# Tuning an antibody against a Paracoccus XRE family regulator

The surface this antibody Fv covers centres on a short loop and the ends of its two flanking helices, with another loop and helix alongside. It belongs to a DNA-binding XRE family transcriptional regulator from Paracoccus. All complexes here are computer models, and every binding outcome is a prediction drawn from them, not a measurement.

Target: MRFRIKEHRTRLGWTQDHLAKASGLTKGYLSLLEHGKRDPSAEALRSLAAAFGVDVTEMIEPDSAEAQDAIDHLAVYMKLDPEDKVAVSRIARKMLPNGDP

Starting antibody: VH: EVQLLESGGRLVQPGGSLTLSCAASGFTFSDYPMSWLRQAPGKGLEWVSGIEPDPDIIYYAASVKGRFTISRDNSKNTLYLQMNSLTADDTAVYYCAKLLDEYIVTYGLDYWGQGTLVTVSS VL: DIQMTQSPSTLSASVGDRVNITCRASQSITDFLAWYQQKPGKAPKFLMYKASNLHTGVPSRFSGSGSGTEFTLTISSLQPDDFATYYCQHFDADYLTFGQGTKVEIK

Predicted structure:
């Protein structure tokens, strides 16, 4: 799995120093993340997304058509009102194969 | 349990030099950013210097830059502060402190040592 | 550089009082703010981070609020153990700044 950290930073014209200030992450950690030497923790990913002003789903680079479809679905789901999220989840659960051991 | 133990504080003449040490235990020292802070008698807290787990990533307050050198020995779990060209304005209790998080610096400093007193006086 | 200004500098209060301490940043720091408590002769004790997240073991009578440039530490019912000096602190990626402190003393 690949994370769009350098892509968003470059899009904004930011240095790594600027991203460190905006995200509250250490410079050493950002270097590791951008060079692919470590995956971001869930909290680091949220902090980066907030700093870039994007949804977490925009931080993930899909490596298949199925992964892209999942990300697209999640992006729509996250924008739904809470009541509609419950309704969508209820429908999705009913579509699961019946036969759970 | 996390423990930080500063040592090396003493009386020093103006223009003199001094090295402080901080012995760390109870956590994986090499994973955490560390800081030196100080407090002059009867005054508030002042940050002095910081160092990331990568010992080459170092930060200084403007008031000490060029005179103080922070370093760490991750194999000995020890943080250092070398202080040169000392003046009366450097008289303070010096604390070492650990960041709460390995990566998120904005969470703050969760463990502090007891402090060591440096007095710069003729 | 960002300056942190606390008010009041000294606050006199009685046990049971509600106490508010204000910290103001010279420019927006979002919620990148921590609070510390210090008693005479002792090292600072960490209270909370990101303006309002209590550190483990801090009594629930402590709370924090604010974002941007103005932040408040509240003690809902002051206890004898709470007479101390309180500091706000901001961390930039390469610079850490404390407010000048607020001393809470017995009335």
């Amino acid at each position: 799995m690949r994370f769009r950290i350098k892509e968003h930073r470059t899009r904004l014209g930011w240095t790594q120093d600027h991203l460190a200030k905006a995200s509250g992450l250490t410079k050493g950690y950002l270097s590791l993340l951008e060079h692919g030497k470590r995956d971001p923790s869930a909290e680091a990913l949220r902090s980066l997304a907030a700093a870039f002003g994007v949804d977490v789903t925009e931080m993930i680079e899909p490596d298949s058509a199925e992964a892209q479809d999942a990300i697209d679905h999640l992006a729509v789901y996250m924008k739904l009102d809470p009541e509609d999220k419950v309704a969508v989840s209820r429908i999705a659960r009913k579509m699961l194969p019946n036969g759970d051991p | 349990e996390v423990q930080l133990l500063e040592s090396g504080g003493r009386l020093v003449q103006p223009g003199g030099s001094l090295t402080l040490s901080c012995a760390a235990s109870g956590f994986t020292f090499s994973d955490y950013p560390m800081s030196w802070l100080r407090q002059a008698p009867g005054k508030g807290l002042e940050w002095v210097s910081g160092i990331e787990p990568d010992p080459d990533i170092i930060y200084y307050a403007a008031s000490v830059k060029g005179r103080f050198t922070i370093s760490r020995d991750n194999s000995k779990n020890t943080l250092y502060l070398q202080m040169n060209s000392l003046t009366a304005d450097d008289t303070a209790v010096y604390y070492c402190a650990k960041l709460l998080d390995e990566y998120i610096v904005t969470y703050g400093l969760d463990y502090w040592g007891q402090g060591t007193l440096v007095t710069v006086s003729s | 550089d960002i300056q942190m200004t606390q008010s009041p500098s000294t606050l006199s209060a009685s046990v049971g009082d509600r106490v508010n301490i204000t910290c103001r940043a010279s420019q927006s720091i979002t919620d990148f703010l921590a609070w510390y408590q210090q008693k005479p002769g002792k090292a600072p004790k960490f209270l909370m981070y990101k303006a309002s997240n209590l550190h483990t073991g801090v009594p629930s009578r402590f709370s924090g609020s604010g974002s941007g440039t103005e932040f408040t530490l509240t003690i809902s019912s002051l206890q004898p153990d709470d007479f101390a000096t309180y500091y706000c602190q901001h961390f930039d990626a390469d610079y850490l700044t404390f407010g000048q402190g607020t001393k809470v003393e017995i009335k």

Numbering is sequential along each chain. Antibody residues are marked VH or VL, and unmarked residues belong to the target. Each variant is compared with the parent sequence, the best design so far.

## VH I57L, Y103H, V105I and T106S

What do four fairly conservative mutations in CDR-H2 and CDR-H3 achieve?

Prediction: The variant is superior by the score and becomes the parent sequence.

VH Ser106 packs on the target's Gly24 and makes a backbone hydrogen bond there, where threonine only grazed it. A smaller side chain may let the loops draw closer. VH positions 103 and 105 keep their backbone bonds to Thr26 and Gly24. These apparently outweigh what goes: the bond from VH 103 to Arg38, and packing by VH 57 and 105.

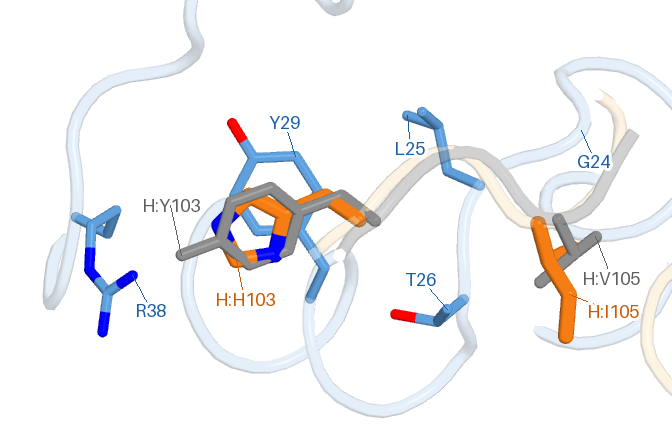
VH Y103H and V105I near target Gly24, Thr26, Tyr29 and Arg38, with old side chains gray, new ones orange and target residues blue. These views use one predicted model apiece and draw its polar contacts as dashes; the description keeps to bonds found in a majority of the models.

## VH H103I and Y107N; VL A93Y and D94W

How does the design respond when CDR-H3 gives up two rings and CDR-L3 acquires two?

Prediction: The loss is large.

VH Ile103 keeps histidine's contacts, and VL Tyr93 reaches further than alanine. However, VH Asn107 hardly reaches Glu43, which tyrosine both packed against and hydrogen-bonded. VL Trp94 gives up aspartate's salt bridge to Lys27, and VH Ser106 leaves Gly24. Added bulk seems a poor trade for these polar pairings.

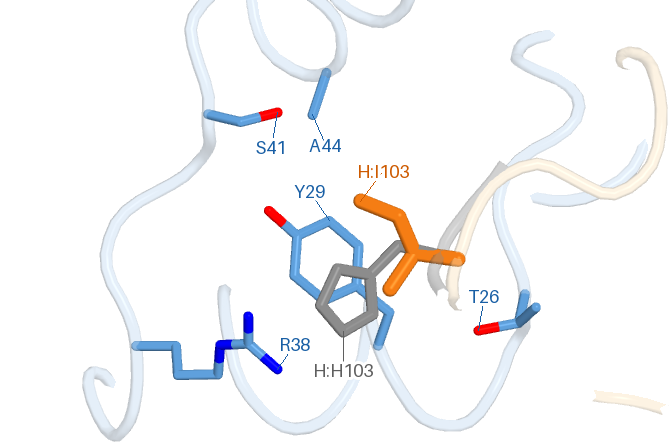
VH H103I near target Thr26, Tyr29 and Arg38.

## VH P33S, E52D and I105Y; VL A93I

What follows from mutating four CDRs at once?

Prediction: The variant is far inferior by the score, with no reliable docking.

In the parent sequence, VH Glu52 packs on Thr26 and hydrogen-bonds to the backbone of Lys27 and Gly28. Aspartate may be too short for this, and VH Tyr105 could crowd Gly24, but neither idea can be checked without a dependable model.

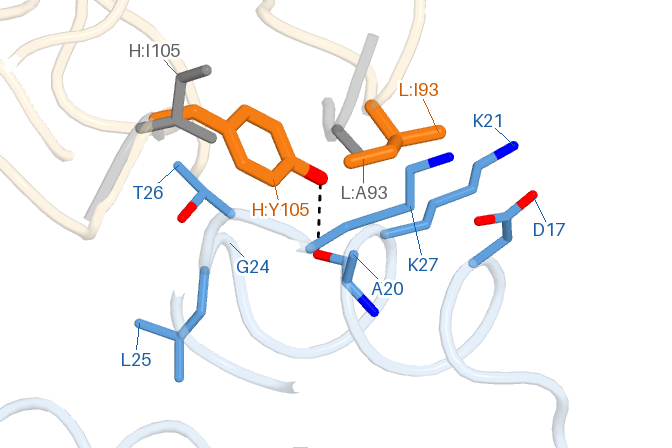
VH I105Y and VL A93I near target Ala20, Lys21, Gly24 and Thr26.

## VH E102P; VL F91Q

Does a proline in CDR-H3, paired with a glutamine in CDR-L3, change anything?

Prediction: It brings a gain, and both mutations are kept.

The contacts do not explain why. VH 102 only brushes Thr26 before and after, VL 91 stays off the target, and VL Ala93 even loses its packing on Lys21. Proline may stiffen CDR-H3 in a useful shape.

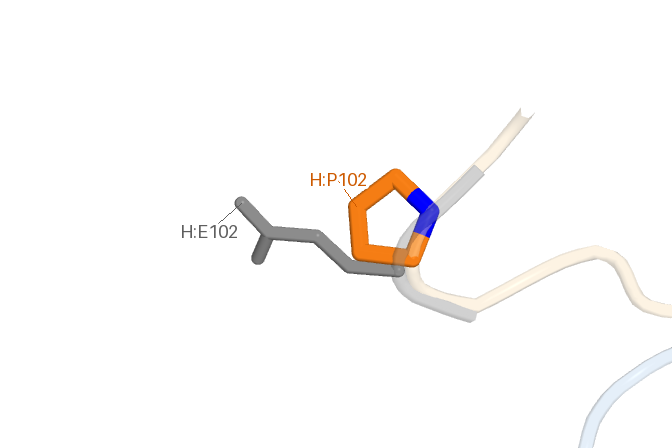
Close-up of VH E102P, with no target residue near enough to draw.

## VH H103I and I104G

What happens when neighbouring CDR-H3 residues become isoleucine and glycine?

Prediction: A large loss results, and the model finds no trustworthy pose.

In the current parent sequence, VH His103 packs on Tyr29 and hydrogen-bonds to Arg38, while VH Ile104 lies against Leu25 and Glu43. Isoleucine at VH 103 docked in an earlier variant, so suspicion falls on glycine, which removes a hydrophobic side chain and loosens the backbone.

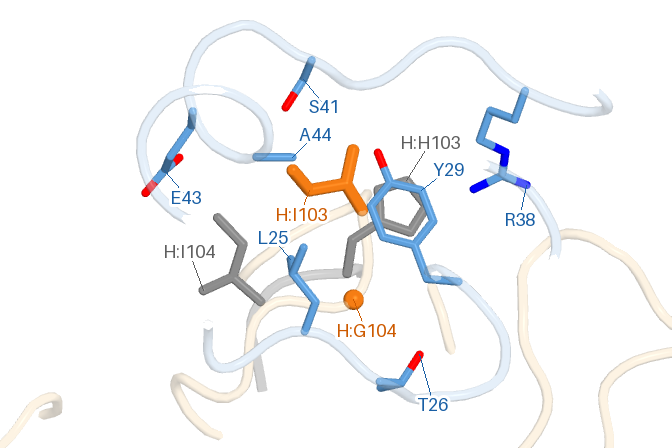
VH H103I and I104G near target Leu25, Tyr29, Arg38 and Glu43.

## VH E52Y and Y59L; VL F32V and D92N

How does the antibody fare with two acids neutralized and two aromatics made aliphatic?

Prediction: By the score it is much inferior, and its placement is uncertain.

All four original residues touch the target. VH Glu52 bonds to its backbone, VH Tyr59 packs on Lys27, VL Phe32 covers Ala22 through Gly24, and VL Asp92 pairs with Lys21. No single mutation can be blamed.

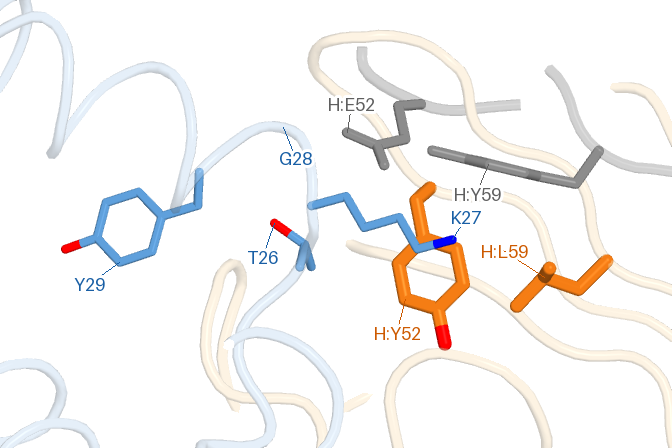
VH E52Y and Y59L near target Thr26, Lys27 and Gly28.

## VL D92L, A93L and D94R

What is the effect of two leucines and an arginine in CDR-L3?

Prediction: The effect is a heavy loss.

VL Asp92 formed a salt bridge with Lys21, and VL Asp94 with both Lys21 and Lys27. The leucines still pack, VL 92 on Lys21 and VL 93 on Asp17 and Ala20, but VL Arg94 finds no lasting partner. A positive loop probably suits two lysines poorly.

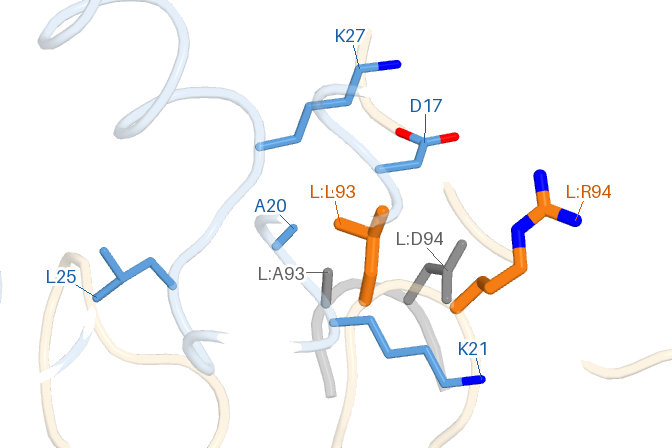
VL A93L and D94R near target Asp17, Ala20, Lys21 and Lys27.

## VH L57F and H103F; VL D92S and A93L

Where do two phenylalanines, a serine and a leucine leave the design?

Prediction: The score is about level, and the parent sequence stays.

VH Phe57 packs on Lys27 and Gly28, VH Phe103 rests against Arg38 instead of hydrogen-bonding to it, and VL Leu93 touches more than alanine did. This may offset the lost salt bridges from VL 92 to Lys21 and VL Asp94 to Lys27. With VL Leu93 tolerated here, the previous loss more likely comes from the mutations flanking it.

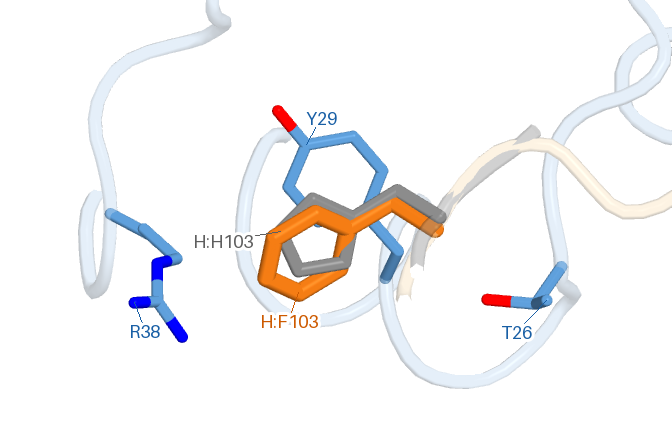
VH H103F near target Thr26, Tyr29 and Arg38.

## VH P33I and P102L

What if prolines in CDR-H1 and CDR-H3 give way to branched hydrophobic residues?

Prediction: The variant proves markedly inferior by the score.

Both prolines only graze Thr26, and neither replacement holds a contact. VH His103 also loses its bond to Arg38. Such small contact changes suggest that one or both prolines matter mainly for loop shape.

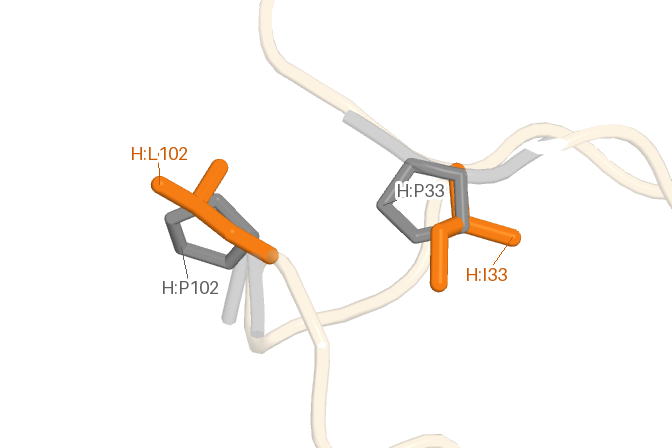
VH P33I and P102L, with the old binder laid onto the new pose and no target residue near enough to draw.

## VH S106F; VL F32I

What comes of adding a ring to CDR-H3 while removing one from CDR-L1?

Prediction: A large loss comes of it.

VH Phe106 packs on Ser23 and Gly24 but lacks serine's backbone bond. VL Ile32 loses the whole Ala22 to Gly24 patch, and two CDR-L3 contacts with Lys27 disappear. The flat ring at VL 32 may cover these small residues better than a branched chain can.

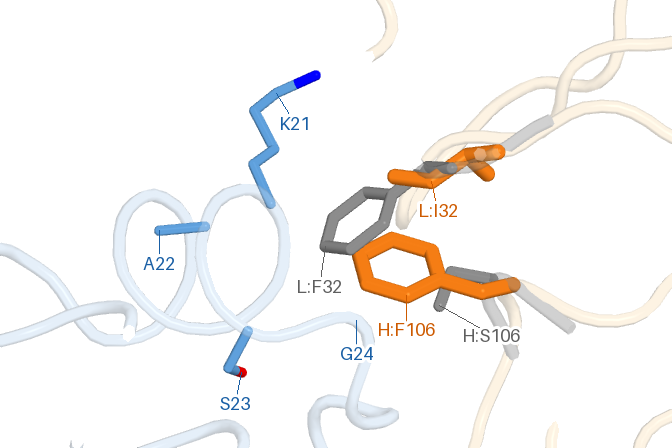
VH S106F and VL F32I near target Ala22, Ser23 and Gly24.

## VH L99N; VL N53T and Y95S

How do small polar residues in CDR-H3, CDR-L2 and CDR-L3 affect the result?

Prediction: They yield a gain, and all three enter the parent sequence.

None of the old residues contacts the target steadily, and among the new ones only VL Ser95 brushes Lys21. The contacts leave this gain unexplained, though an effect on loop conformation is possible.

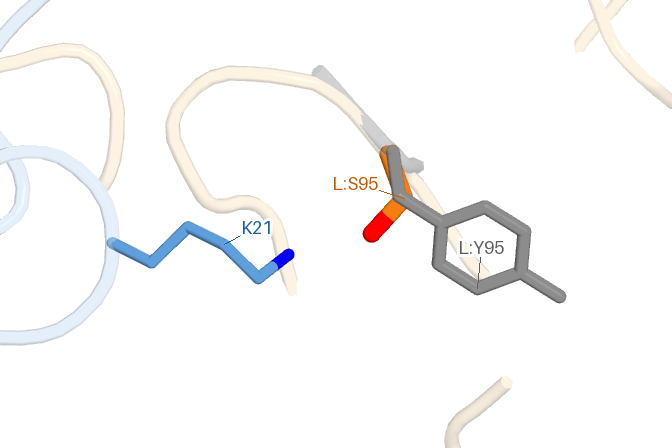
VL Y95S near target Lys21.

## VH Y59G, I105V and S106T

What happens when a CDR-H2 glycine accompanies a return to two starting CDR-H3 residues?

Prediction: This variant is inferior by the score.

VH Gly59 loses tyrosine's packing on Lys27, although VH Glu52 and Leu57 move onto that residue. VH Val105 drops isoleucine's contact with Thr26, VH Thr106 lacks serine's backbone bond to Gly24, and VH Ile104 slips off Leu25. The result fits a preference for serine at VH 106 without isolating it.

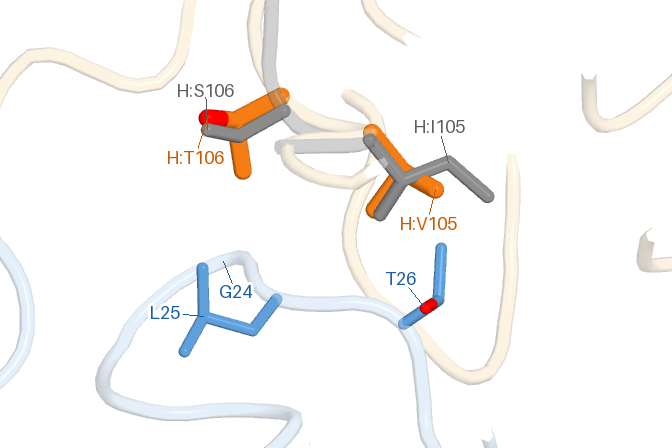
VH I105V and S106T near target Gly24, Leu25 and Thr26.

## VH P33K, L57R and Y59F

How do two positive charges and one fewer hydroxyl play out in CDR-H1 and CDR-H2?

Prediction: They produce a steep loss.

VH Arg57 packs on Lys27, which leucine only skimmed, and so brings like charges together. VH Lys33 and Phe59 hold no contacts, and VH Glu52 loses both bonds to the target backbone. Repulsion is a plausible contributor, as is the missing proline.

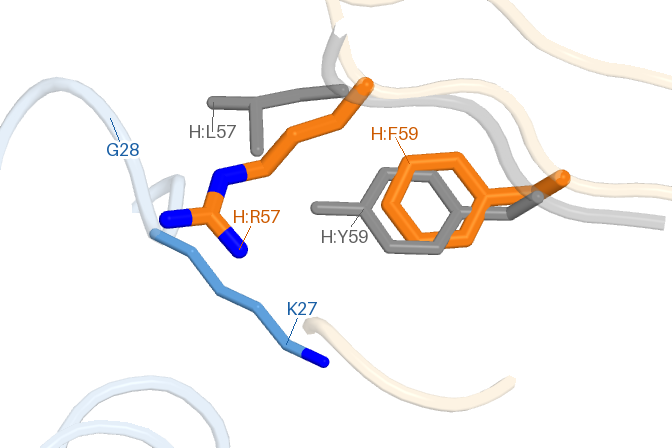
VH L57R and Y59F near target Lys27 and Gly28.

## VH Y107A; VL A93G

What does trimming one side chain in each CDR3 do?

Prediction: The score marks it as far inferior.

VH Ala107 no longer reaches Glu43, and VL Gly93 gives up alanine's packing on Ala20 and Lys27. The neighbouring salt bridges from VL Asp92 to Lys21 and VL Asp94 to Lys27 also break, perhaps because glycine makes the loop more mobile.

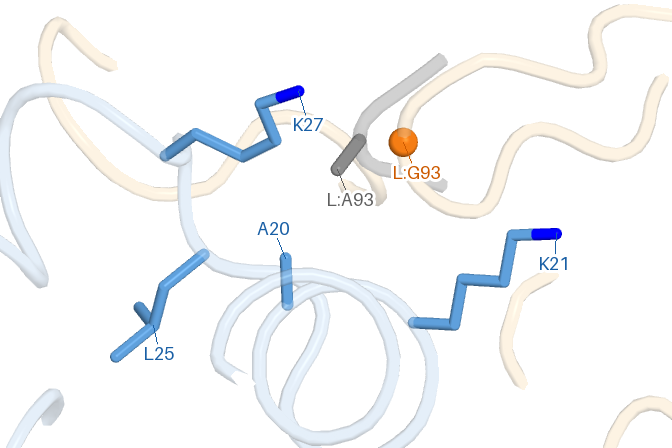
VL A93G near target Ala20, Lys21 and Lys27.

## VH L57G and S106A; VL F32Y

How do two smaller VH residues combine with an extra hydroxyl in CDR-L1?

Prediction: Together they give a large loss.

VH Ala106 keeps serine's contacts, while VH Gly57 leaves the target. VL Tyr32 hydrogen-bonds to Ser47 and the Ser23 backbone but no longer covers Ala22. Three contacts with Lys27 vanish, and VL Lys50 comes near the like-charged Arg46. The new bonds may come at the price of a shifted fit.

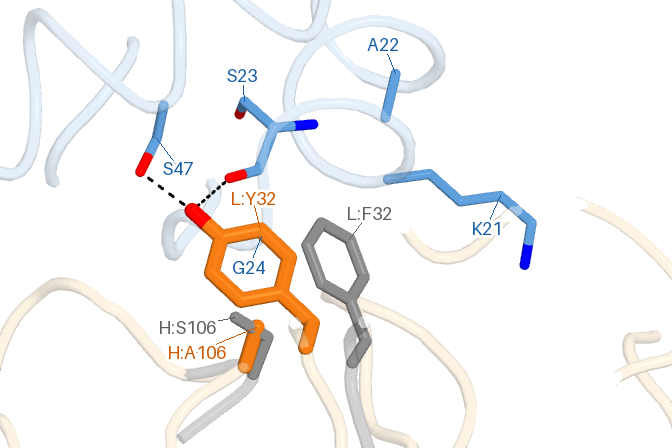
VL F32Y and VH S106A near target Ala22, Ser23, Gly24 and Ser47.

## VH I104V and Y107R; VL F32I and A93F

What results from an arginine in CDR-H3 alongside three hydrophobic swaps?

Prediction: The variant is much inferior by the score.

VH Arg107 forms a salt bridge with Glu43, but tyrosine's packing there is gone, as is that of VH 104. VL Ile32 again loses its patch. VL Phe93 spreads onto Asp17 and Lys21, while VL Asp94 parts from Lys27. The added charge pair does not appear to make up for these losses.

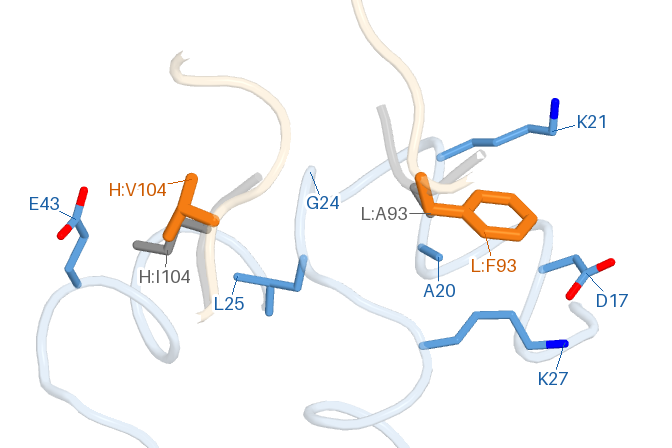
VL A93F and VH I104V near target Asp17, Lys21, Leu25 and Glu43.

## VH L57V, I105G and S106G; VL D92E

What do two CDR-H3 glycines do in the company of two conservative mutations?

Prediction: The loss is large, and no dependable complex emerges.

In the parent sequence, VH Ile105 and Ser106 both bond to Gly24 through their backbones. Glycines could do so too, but two in a row may be too flexible. The roles of VH Val57, near Lys27, and VL Glu92, longer than the aspartate that paired with Lys21, remain unknown.

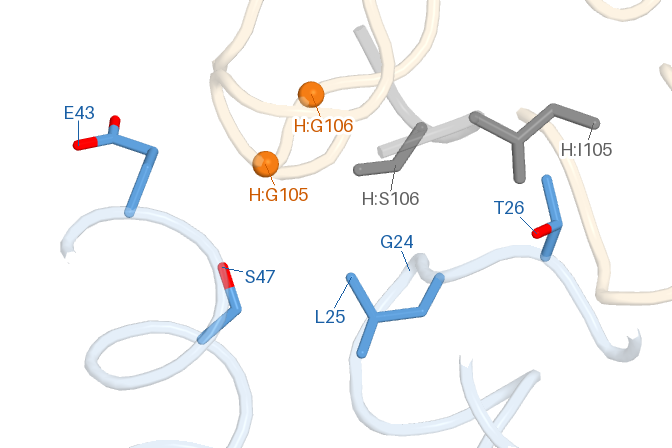
VH I105G and S106G near target Gly24, Leu25 and Thr26, with the variant laid onto the earlier design's pose.

## What this target wants from a binder

The best design carries VH I57L, L99N, E102P, Y103H, V105I and T106S, with VL N53T, F91Q and Y95S. It is far superior to the start by the score, and its interface is modelled with confidence.

Final antibody: VH: EVQLLESGGRLVQPGGSLTLSCAASGFTFSDYPMSWLRQAPGKGLEWVSGIEPDPDLIYYAASVKGRFTISRDNSKNTLYLQMNSLTADDTAVYYCAKNLDPHIISYGLDYWGQGTLVTVSS VL: DIQMTQSPSTLSASVGDRVNITCRASQSITDFLAWYQQKPGKAPKFLMYKASTLHTGVPSRFSGSGSGTEFTLTISSLQPDDFATYYCQHQDADSLTFGQGTKVEIK

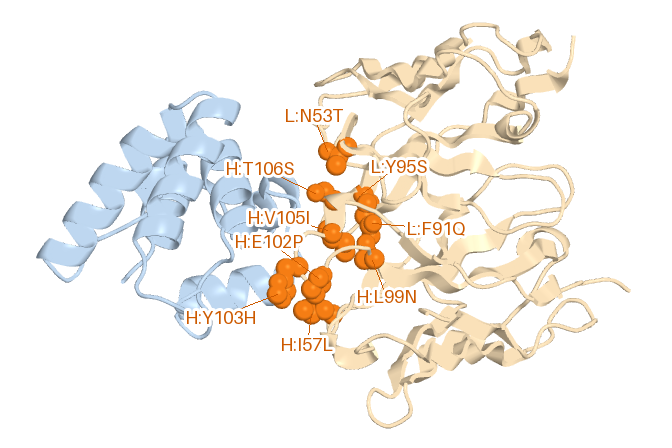
The whole final complex, with the target pale blue, the binder pale orange and side chains that differ from the start as orange spheres.

Every variant combines mutations, so preferences at single positions are inferences. The predictions favor a CDR-H3 whose backbone pairs with the target's Gly24 and Thr26. That goes with a ring at VH 103 against Tyr29, isoleucines at VH 104 and 105, a small serine at VH 106, and VH Tyr107 on Glu43, which also pairs with VL Lys50.

Around this core, they favor VH Glu52 bonding to the backbone of Lys27 and Gly28, VH Tyr59 on Lys27, and VL Phe32 over Ala22 through Gly24. Acids at VL 92 and 94 complement Lys21 and Lys27, although serine at VL 92 is tolerated in a variant with extra packing. Prolines at VH 33 and 102 may support the loops.

The predictions disfavor positive charge near the two target lysines, glycine at contact positions, and replacing VH Glu52, VH Tyr107 or VL Phe32, even when the substitute offers a new hydrogen bond or salt bridge.